The target is a helix-turn-helix transcriptional regulator from Sphingobacterium.

Target sequence: MEKITKFSLYSINKIKYRRCVCGKSAYQLALDIKKSKNYISSAENPNSPNRINIADYPLIADELGCEIDDITPPDDWQVSDSHDKVDKVVVSLSDPAFVLEVLEGIKASPKAEVLEDLDKLYKHLSTKDANEKAVIKKVWEEFRKN

Starting binder sequence: QSPIKTFARLILEDELEELLDEDDDDDEDNEEAKKLIRKALKGFNEGDEDAVAKNLVKLFKKHPKIFGKNPIAAFAFLALFDDEEIFEEILEAV

Structure prediction before any mutation:
Amino acid sequence: MEKITKFSLYSINKIKYRRCVCGKSAYQLALDIKKSKNYISSAENPNSPNRINIADYPLIADELGCEIDDITPPDDWQVSDSHDKVDKVVVSLSDPAFVLEVLEGIKASPKAEVLEDLDKLYKHLSTKDANEKAVIKKVWEEFRKN
Amino acid sequence: QSPIKTFARLILEDELEELLDEDDDDDEDNEEAKKLIRKALKGFNEGDEDAVAKNLVKLFKKHPKIFGKNPIAAFAFLALFDDEEIFEEILEAV
């Protein structure tokens, strides 16, 4: 796992959150801001030292329909908070907590369509279950009824 | 495109990217799996749903341990393609 500044990690995670709420893949966001196809995915890779250039933040905020303040650390961070290096722990859609966070962001968006069925199904999947195959099939059957 | 399919696509694309990015130098047998992942991602990038489905089914069948800790990818596949026969094959592989 690479190490990066807290500033860069905060911004990478906020950008990932916002692109997920918008339904944009890392590939599509990279193309939308006229960068190489791997620019965003490389910055989101915990094993890559790459990061997103702050000069691109205005373009990213514009494409994601948010403000630069939404993807940058708060103004009152200490220098040590911005400069200190930490493990590059990037949020992931394989993490139930992050998926729920994205779903809540989608529901709050004025442009989002309702994802109620997927939220219901995902909450069921996030429970511990001794037979994951049976849980998935039951969730699918409920999804089909809706 | 429906919101459910959009989110399912995002889940699958991000999971596949993360699987490629894992630093598992110890797993030489994953080269076929990574090939299938790259082909599925190319299918997503080009909007070729048949290529996505074909390569993901192969991945689930031949390398089920890749998804074994997180069944969300299998569910997202089903939500995206709505193909009950392929879903049952994925469940048997995982």

Nothing here is measured in a lab: the structures are predicted, and each effect is judged by how a model scores the interface.

## Candidate 1

Q: What does P3V/D82S/E84F do to the starting binder, the first parent sequence?

A: It makes a far poorer predicted binder. In the parent, P3 in helix 1 rests against target E113, loop residue D82 meets target W140, and E84 in helix 5 has no lasting partner. The model cannot place the mutant reliably, so no single mutation can be blamed.

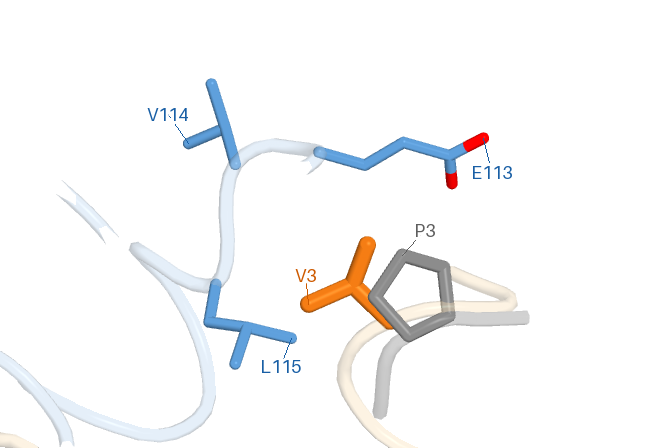
P3V overlaid on the parent's pose near target E113, V114 and L115, with the old side chain gray, the new one orange and target residues blue. Only one of the repeated predictions is pictured each time, with dashes for its possible hydrogen bonds; the text goes by what most predictions agree on, which may be fewer bonds.

## Candidate 2

Q: How does I4K/D82S compare with the parent sequence?

A: It comes out far behind in the prediction, with no dependable binding mode. Binder I4 in helix 1 lies against target D117 and F143. Lysine might pair with the aspartate, but its charge plausibly suits the phenyl ring poorly. D82S also shortens the side chain facing target W140.

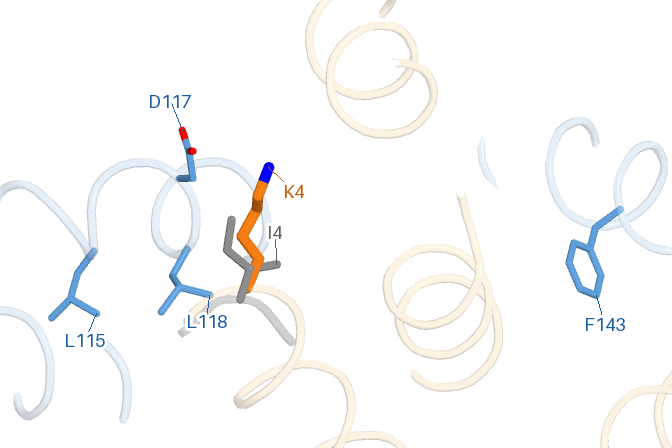
I4K with target L115, D117, L118 and F143.

## Candidate 3

Q: What follows from E17T/E22L/L91D?

A: The mutations are expected to hurt badly, and the complex becomes uncertain. Binder E17 only grazes target S41, and loop residue E22 holds no regular contact. L91 in helix 5 sits against target K133 and I136, so placing a charged aspartate beside that isoleucine is the likeliest cost, though it is not tested alone.

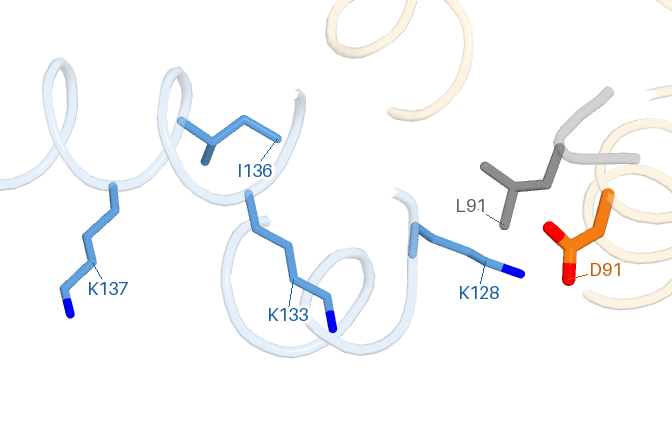
L91D with target K128, K133, I136 and K137.

## Candidate 4

Q: Where does I4P/P71F/E84D stand?

A: It is far inferior by the score, and its placement is unreliable. Proline may distort helix 1 where binder I4 meets target D117 and F143. In helix 4, a bulky phenylalanine replaces the compact P71 that touches target I136. E84D shortens a side chain with no fixed partner.

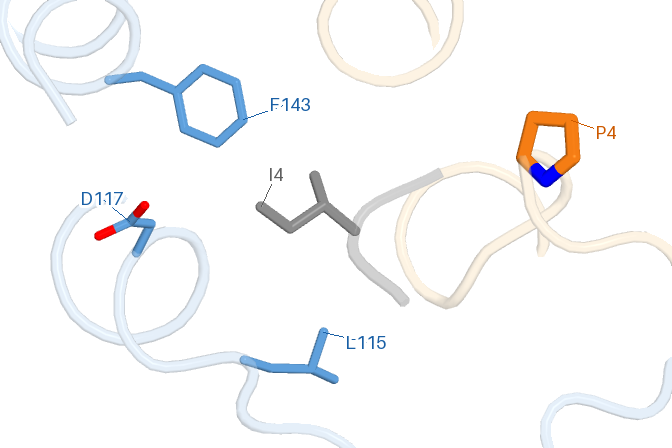
I4P overlaid on the parent's pose near target L115, D117 and F143.

## Candidate 5

Q: How does F7R/D82H/E92A fare?

A: It is expected to be a much weaker binder, and the model settles on no trustworthy arrangement. Binder F7 in helix 1 nestles among target V99, V102, L103, I106 and L115, nonpolar surroundings that probably reject arginine. D82H also alters the contact with target W140, while E92A removes only a faint touch on target K133.

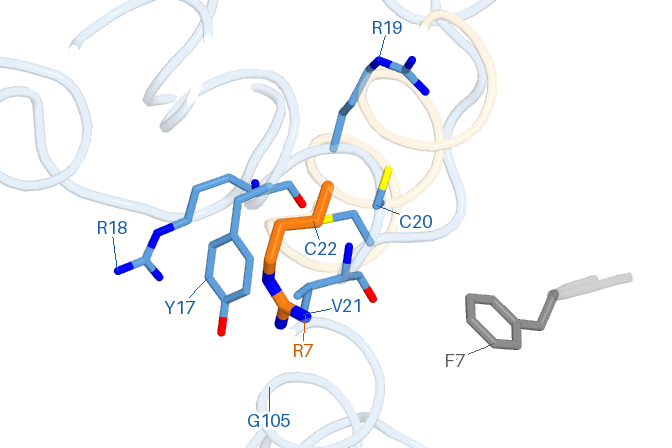
F7R overlaid on the parent's pose, with target Y17 through C22 and G105.

## Candidate 6

Q: What is the effect of F7N/P71A/L78I?

A: The candidate falls far behind in the prediction and cannot be positioned with confidence. Asparagine is neutral, but small and polar, so it probably fills the hydrophobic site of binder F7 poorly. The helix 4 mutations reshape contacts with target I136 (P71A) and W140 (L78I), and may share the cost.

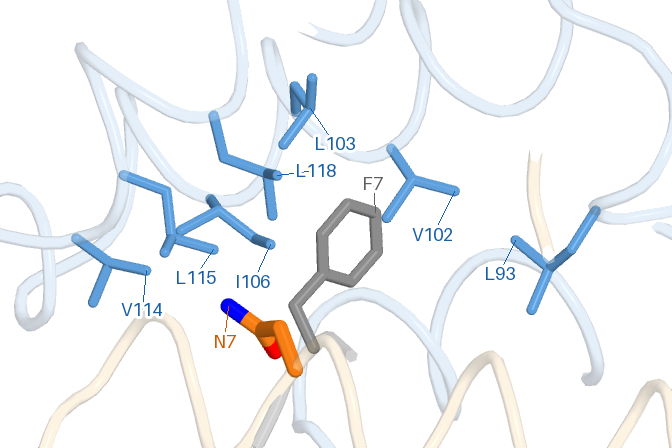
F7N with target L93, V102, L103, I106, L115 and L118.

## Candidate 7

Q: How does P3A/E18Q/F87P measure up?

A: It is a poorer predicted binder, with an unresolved pose. Binder E18 in helix 1 forms a salt bridge with target K16 and a hydrogen bond to target S92, and glutamine lacks the charge for that bridge. F87P removes a ring from target I136 and K137 and may kink helix 5. P3A changes the residue beside target E113.

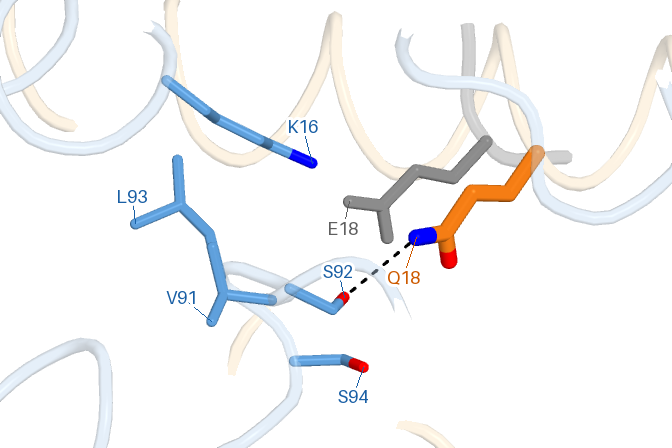
E18Q with target K16, V91, S92, L93 and S94.

## Candidate 8

Q: What happens with I4L/I72M/D82E?

A: This candidate is superior by the score and becomes the parent sequence. Binder L4 keeps target D117 and F143 and adds L118. In helix 4, I72 only brushed target L93 and L125, whereas M72 settles against target V99 and Y122. Binder E82 still meets target W140, although P71 loses its packing against target I136. Better filling of a nonpolar surface is a reasonable explanation, but the credit belongs to the set.

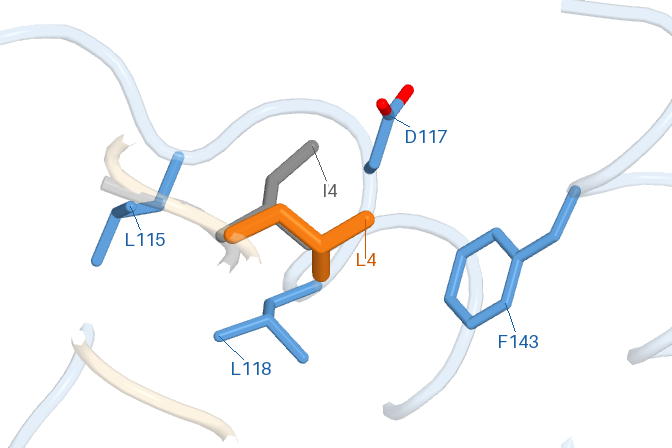
I4L with target L115, D117, L118 and F143.

## Candidate 9

Q: What does E13Q/E18M do to the new parent sequence?

A: It is expected to hurt. In helix 1, the hydrogen bond from binder E13 to target S25 fades to a glancing contact. M18 gives up both the salt bridge to target K16 and the hydrogen bond to target S92. Binder F75 gains target F143, which apparently does not repay these polar losses.

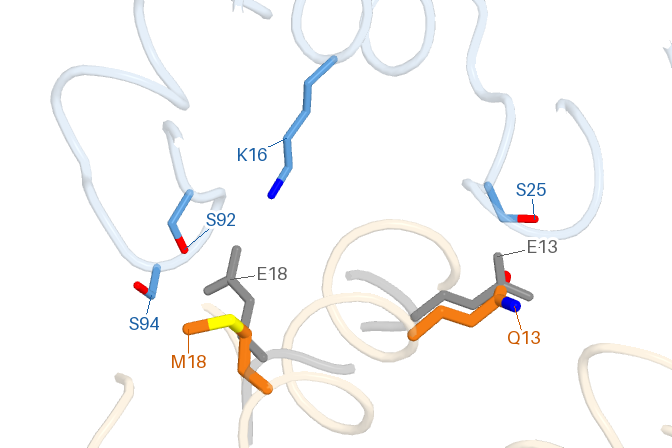
E18M and E13Q with target K16, S25, S92 and S94.

## Candidate 10

Q: How does I11Y/D21W fare?

A: It comes out ahead in the prediction, and both helix 1 mutations are carried forward. Binder Y11 retains the contact with target L93. D21 was hydrogen bonded to target N45 and, through a backbone bond, to N47, whereas W21 spreads across target S41, E44, N45 and P46. Binder E17 also settles against target S41.

The broad ring may cover this polar surface well enough to offset contacts lost between binder F7, E82 and F87 and target V102, W140 and I136, respectively. Its contribution is not separated from that of I11Y.

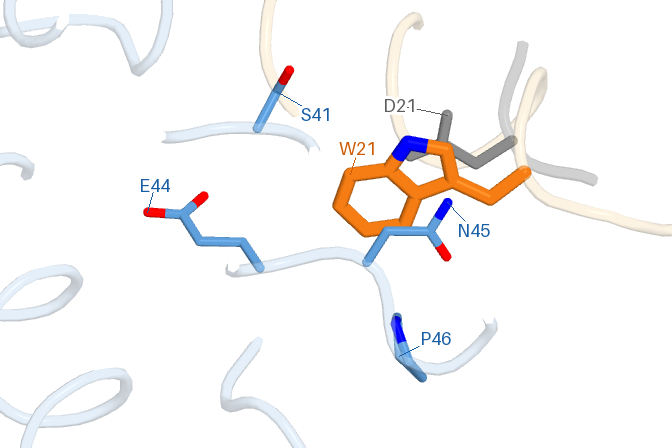
D21W with target S41, E44, N45 and P46.

## Candidate 11

Q: Where does E13L/F75M stand against this parent sequence?

A: A much weaker binder is expected, with no credible pose. Leucine cannot make the side-chain hydrogen bond that binder E13 forms with target S25. In helix 4, methionine stays nonpolar but lacks the rigid ring that F75 sets against target L121 and L125. Either loss could matter.

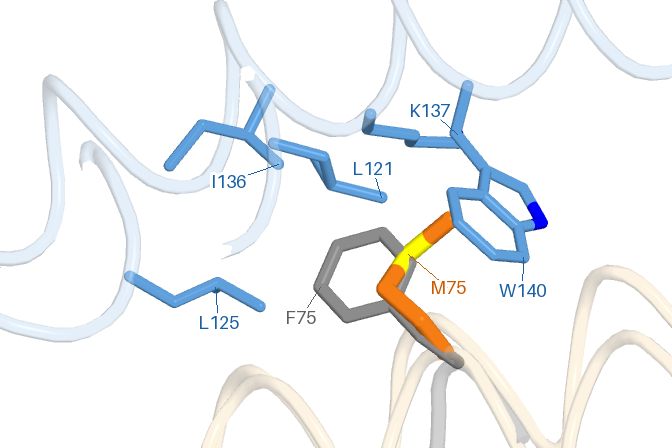
F75M overlaid on the parent's pose near target L121, L125, I136, K137 and W140.

## Candidate 12

Q: What follows from L10Y/E84H/V94Q?

A: The result is far inferior by the score, and the docking is unclear. Binder L10 in helix 1 fits against target C20 and L93, where tyrosine may be too large. Neither E84 nor the binder's terminal V94 has a persistent target contact, which makes L10Y the main suspect without proving it.

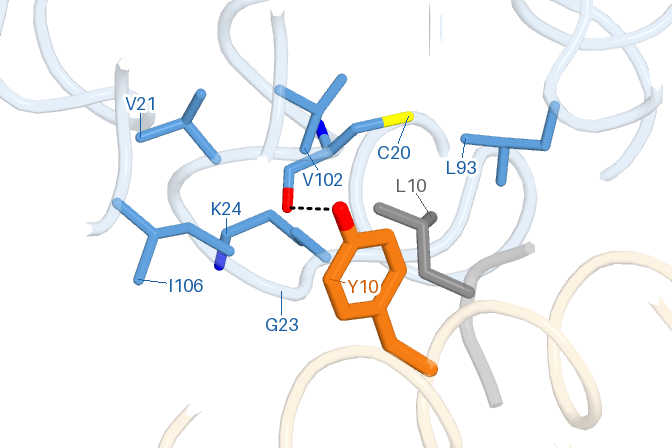
L10Y with target C20, V21, G23, K24, L93, V102 and I106.

## Candidate 13

Q: What is the effect of N45M/E84F?

A: It yields a far poorer predicted binder. In helix 2, binder M45 touches target Y27 just as asparagine did, and F84, like the glutamate, finds no regular partner. Yet the binder moves: its L10 gains target S25, while its W21 loses target E44 and P46. The contacts at the mutated positions do not explain this.

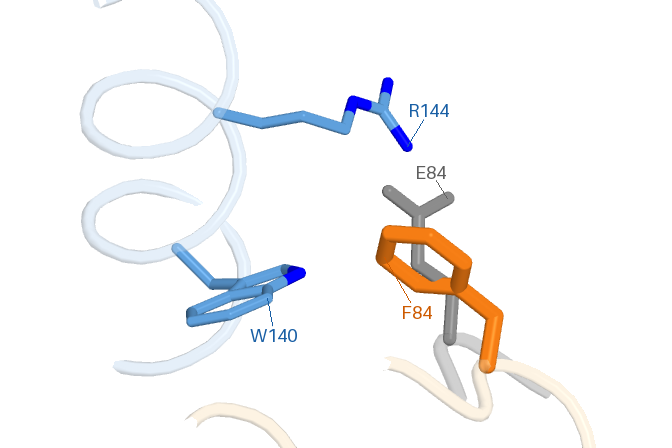
E84F with target W140 and R144.

## Candidate 14

Q: How does P3A/E18Q/E88Q compare?

A: It lands far behind in the prediction. Binder Q18 leaves target K16 and S92 and instead hydrogen bonds to target N45 and the backbone of target S41. Binder A3 loses proline's light touch on target K111, and position 88 engages nothing consistently before or after.

As the binder repositions, F7 trades target L103 for L93, binder L10 moves to target G23 and K24, and both L10 and D14 release target L93. The charge on binder E18 may therefore help hold helix 1 in register.

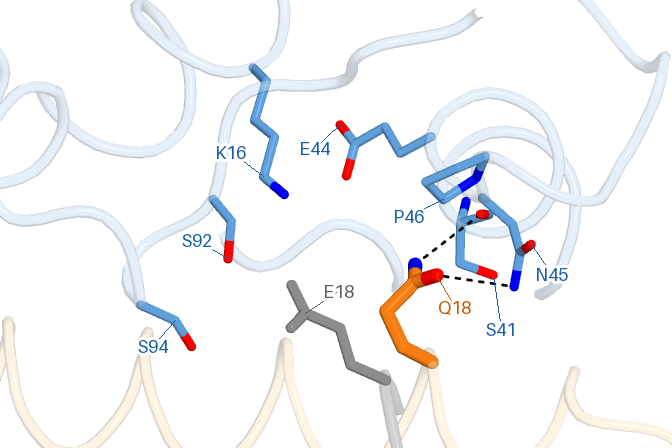
E18Q with target K16, S41, E44, N45, P46, S92 and S94.

## Candidate 15

Q: What happens with L10K/P71I?

A: The pair is expected to hurt greatly, and no convincing complex emerges. Lysine brings charge to the nonpolar contact between binder L10 and target C20 and L93. Together with L10Y, this suggests a site selective for both size and polarity. Binder P71 only skims target L125 here, but replacing it could also disturb helix 4.

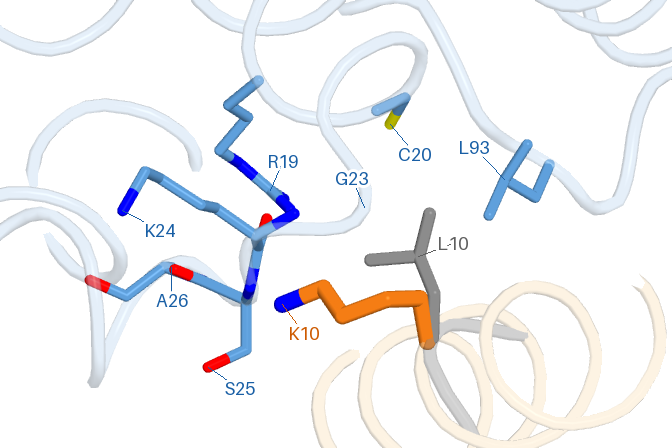
L10K overlaid on the parent's pose near target R19, C20, S25 and L93.

## Candidate 16

Q: What does P3A/E15I do to the parent sequence?

A: It gives a better predicted binder and is kept. Binder E15 in helix 1 scarcely reached target S94, whereas I15 rests against it, perhaps because a nonpolar side chain is easier to bury. Binder A3 swaps a faint contact with target K111 for faint ones with V114 and L115, and P71 regains target I136. P3A is evidently tolerated here, which points toward its companions as the trouble in candidates 7 and 14.

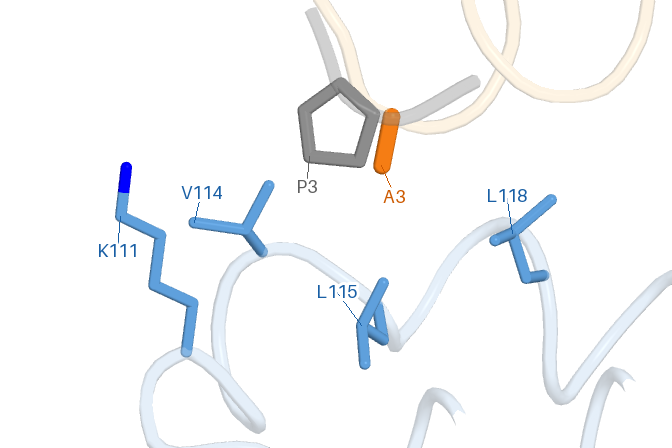
P3A with target K111, V114, L115 and L118.

## The resulting binder

Candidate 16 is the best overall, carrying P3A/I4L/I11Y/E15I/D21W/I72M/D82E. It is far superior to the starting binder by the score, and its interface is predicted with confidence.

Final sequence: QSALKTFARLYLEDILEELLWEDDDDDEDNEEAKKLIRKALKGFNEGDEDAVAKNLVKLFKKHPKIFGKNPMAAFAFLALFEDEEIFEEILEAV

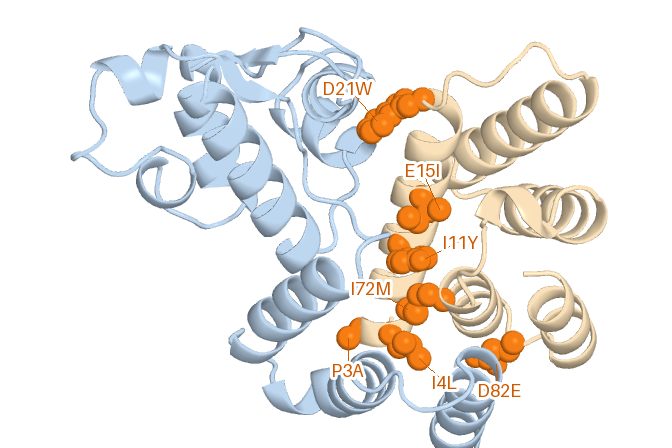
The whole final complex, with the target pale blue, the binder pale orange and side chains that differ from the start as orange spheres.

## What this target wants

The predictions favor a hydrophobic face on helix 1. Binder L4 meets target L118 and F143, F7 sits among target V99, L103 and L118, and L10 and Y11 share target L93. Further along, they favor nonpolar binder I15 against target S94 and a broad ring, W21, over target S41 and E44 through P46. Acidic residues complete this helix, with binder D14 pairing with target R19, despite nearby target E44, and binder E18 engaging target K16 and S92.

Helices 4 and 5 supply more nonpolar packing. Binder M72 now lies against target L121 and L125, while binder P71, F75, L78 and F87 cover the surface around target I136 and W140, and L91 meets target K133. Binder E84 and E88 form salt bridges with target R144 and K137, respectively, although these contacts vary between models.

Because mutations always come in groups, the cautions are inferences. The predictions favor avoiding charged or small polar residues at binder positions 4, 7, 10 and 91, extra bulk at 10, and new prolines in the helices. They also favor retaining the binder's glutamates at 13 and 18, its proline at 71 and its aromatic ring at 75.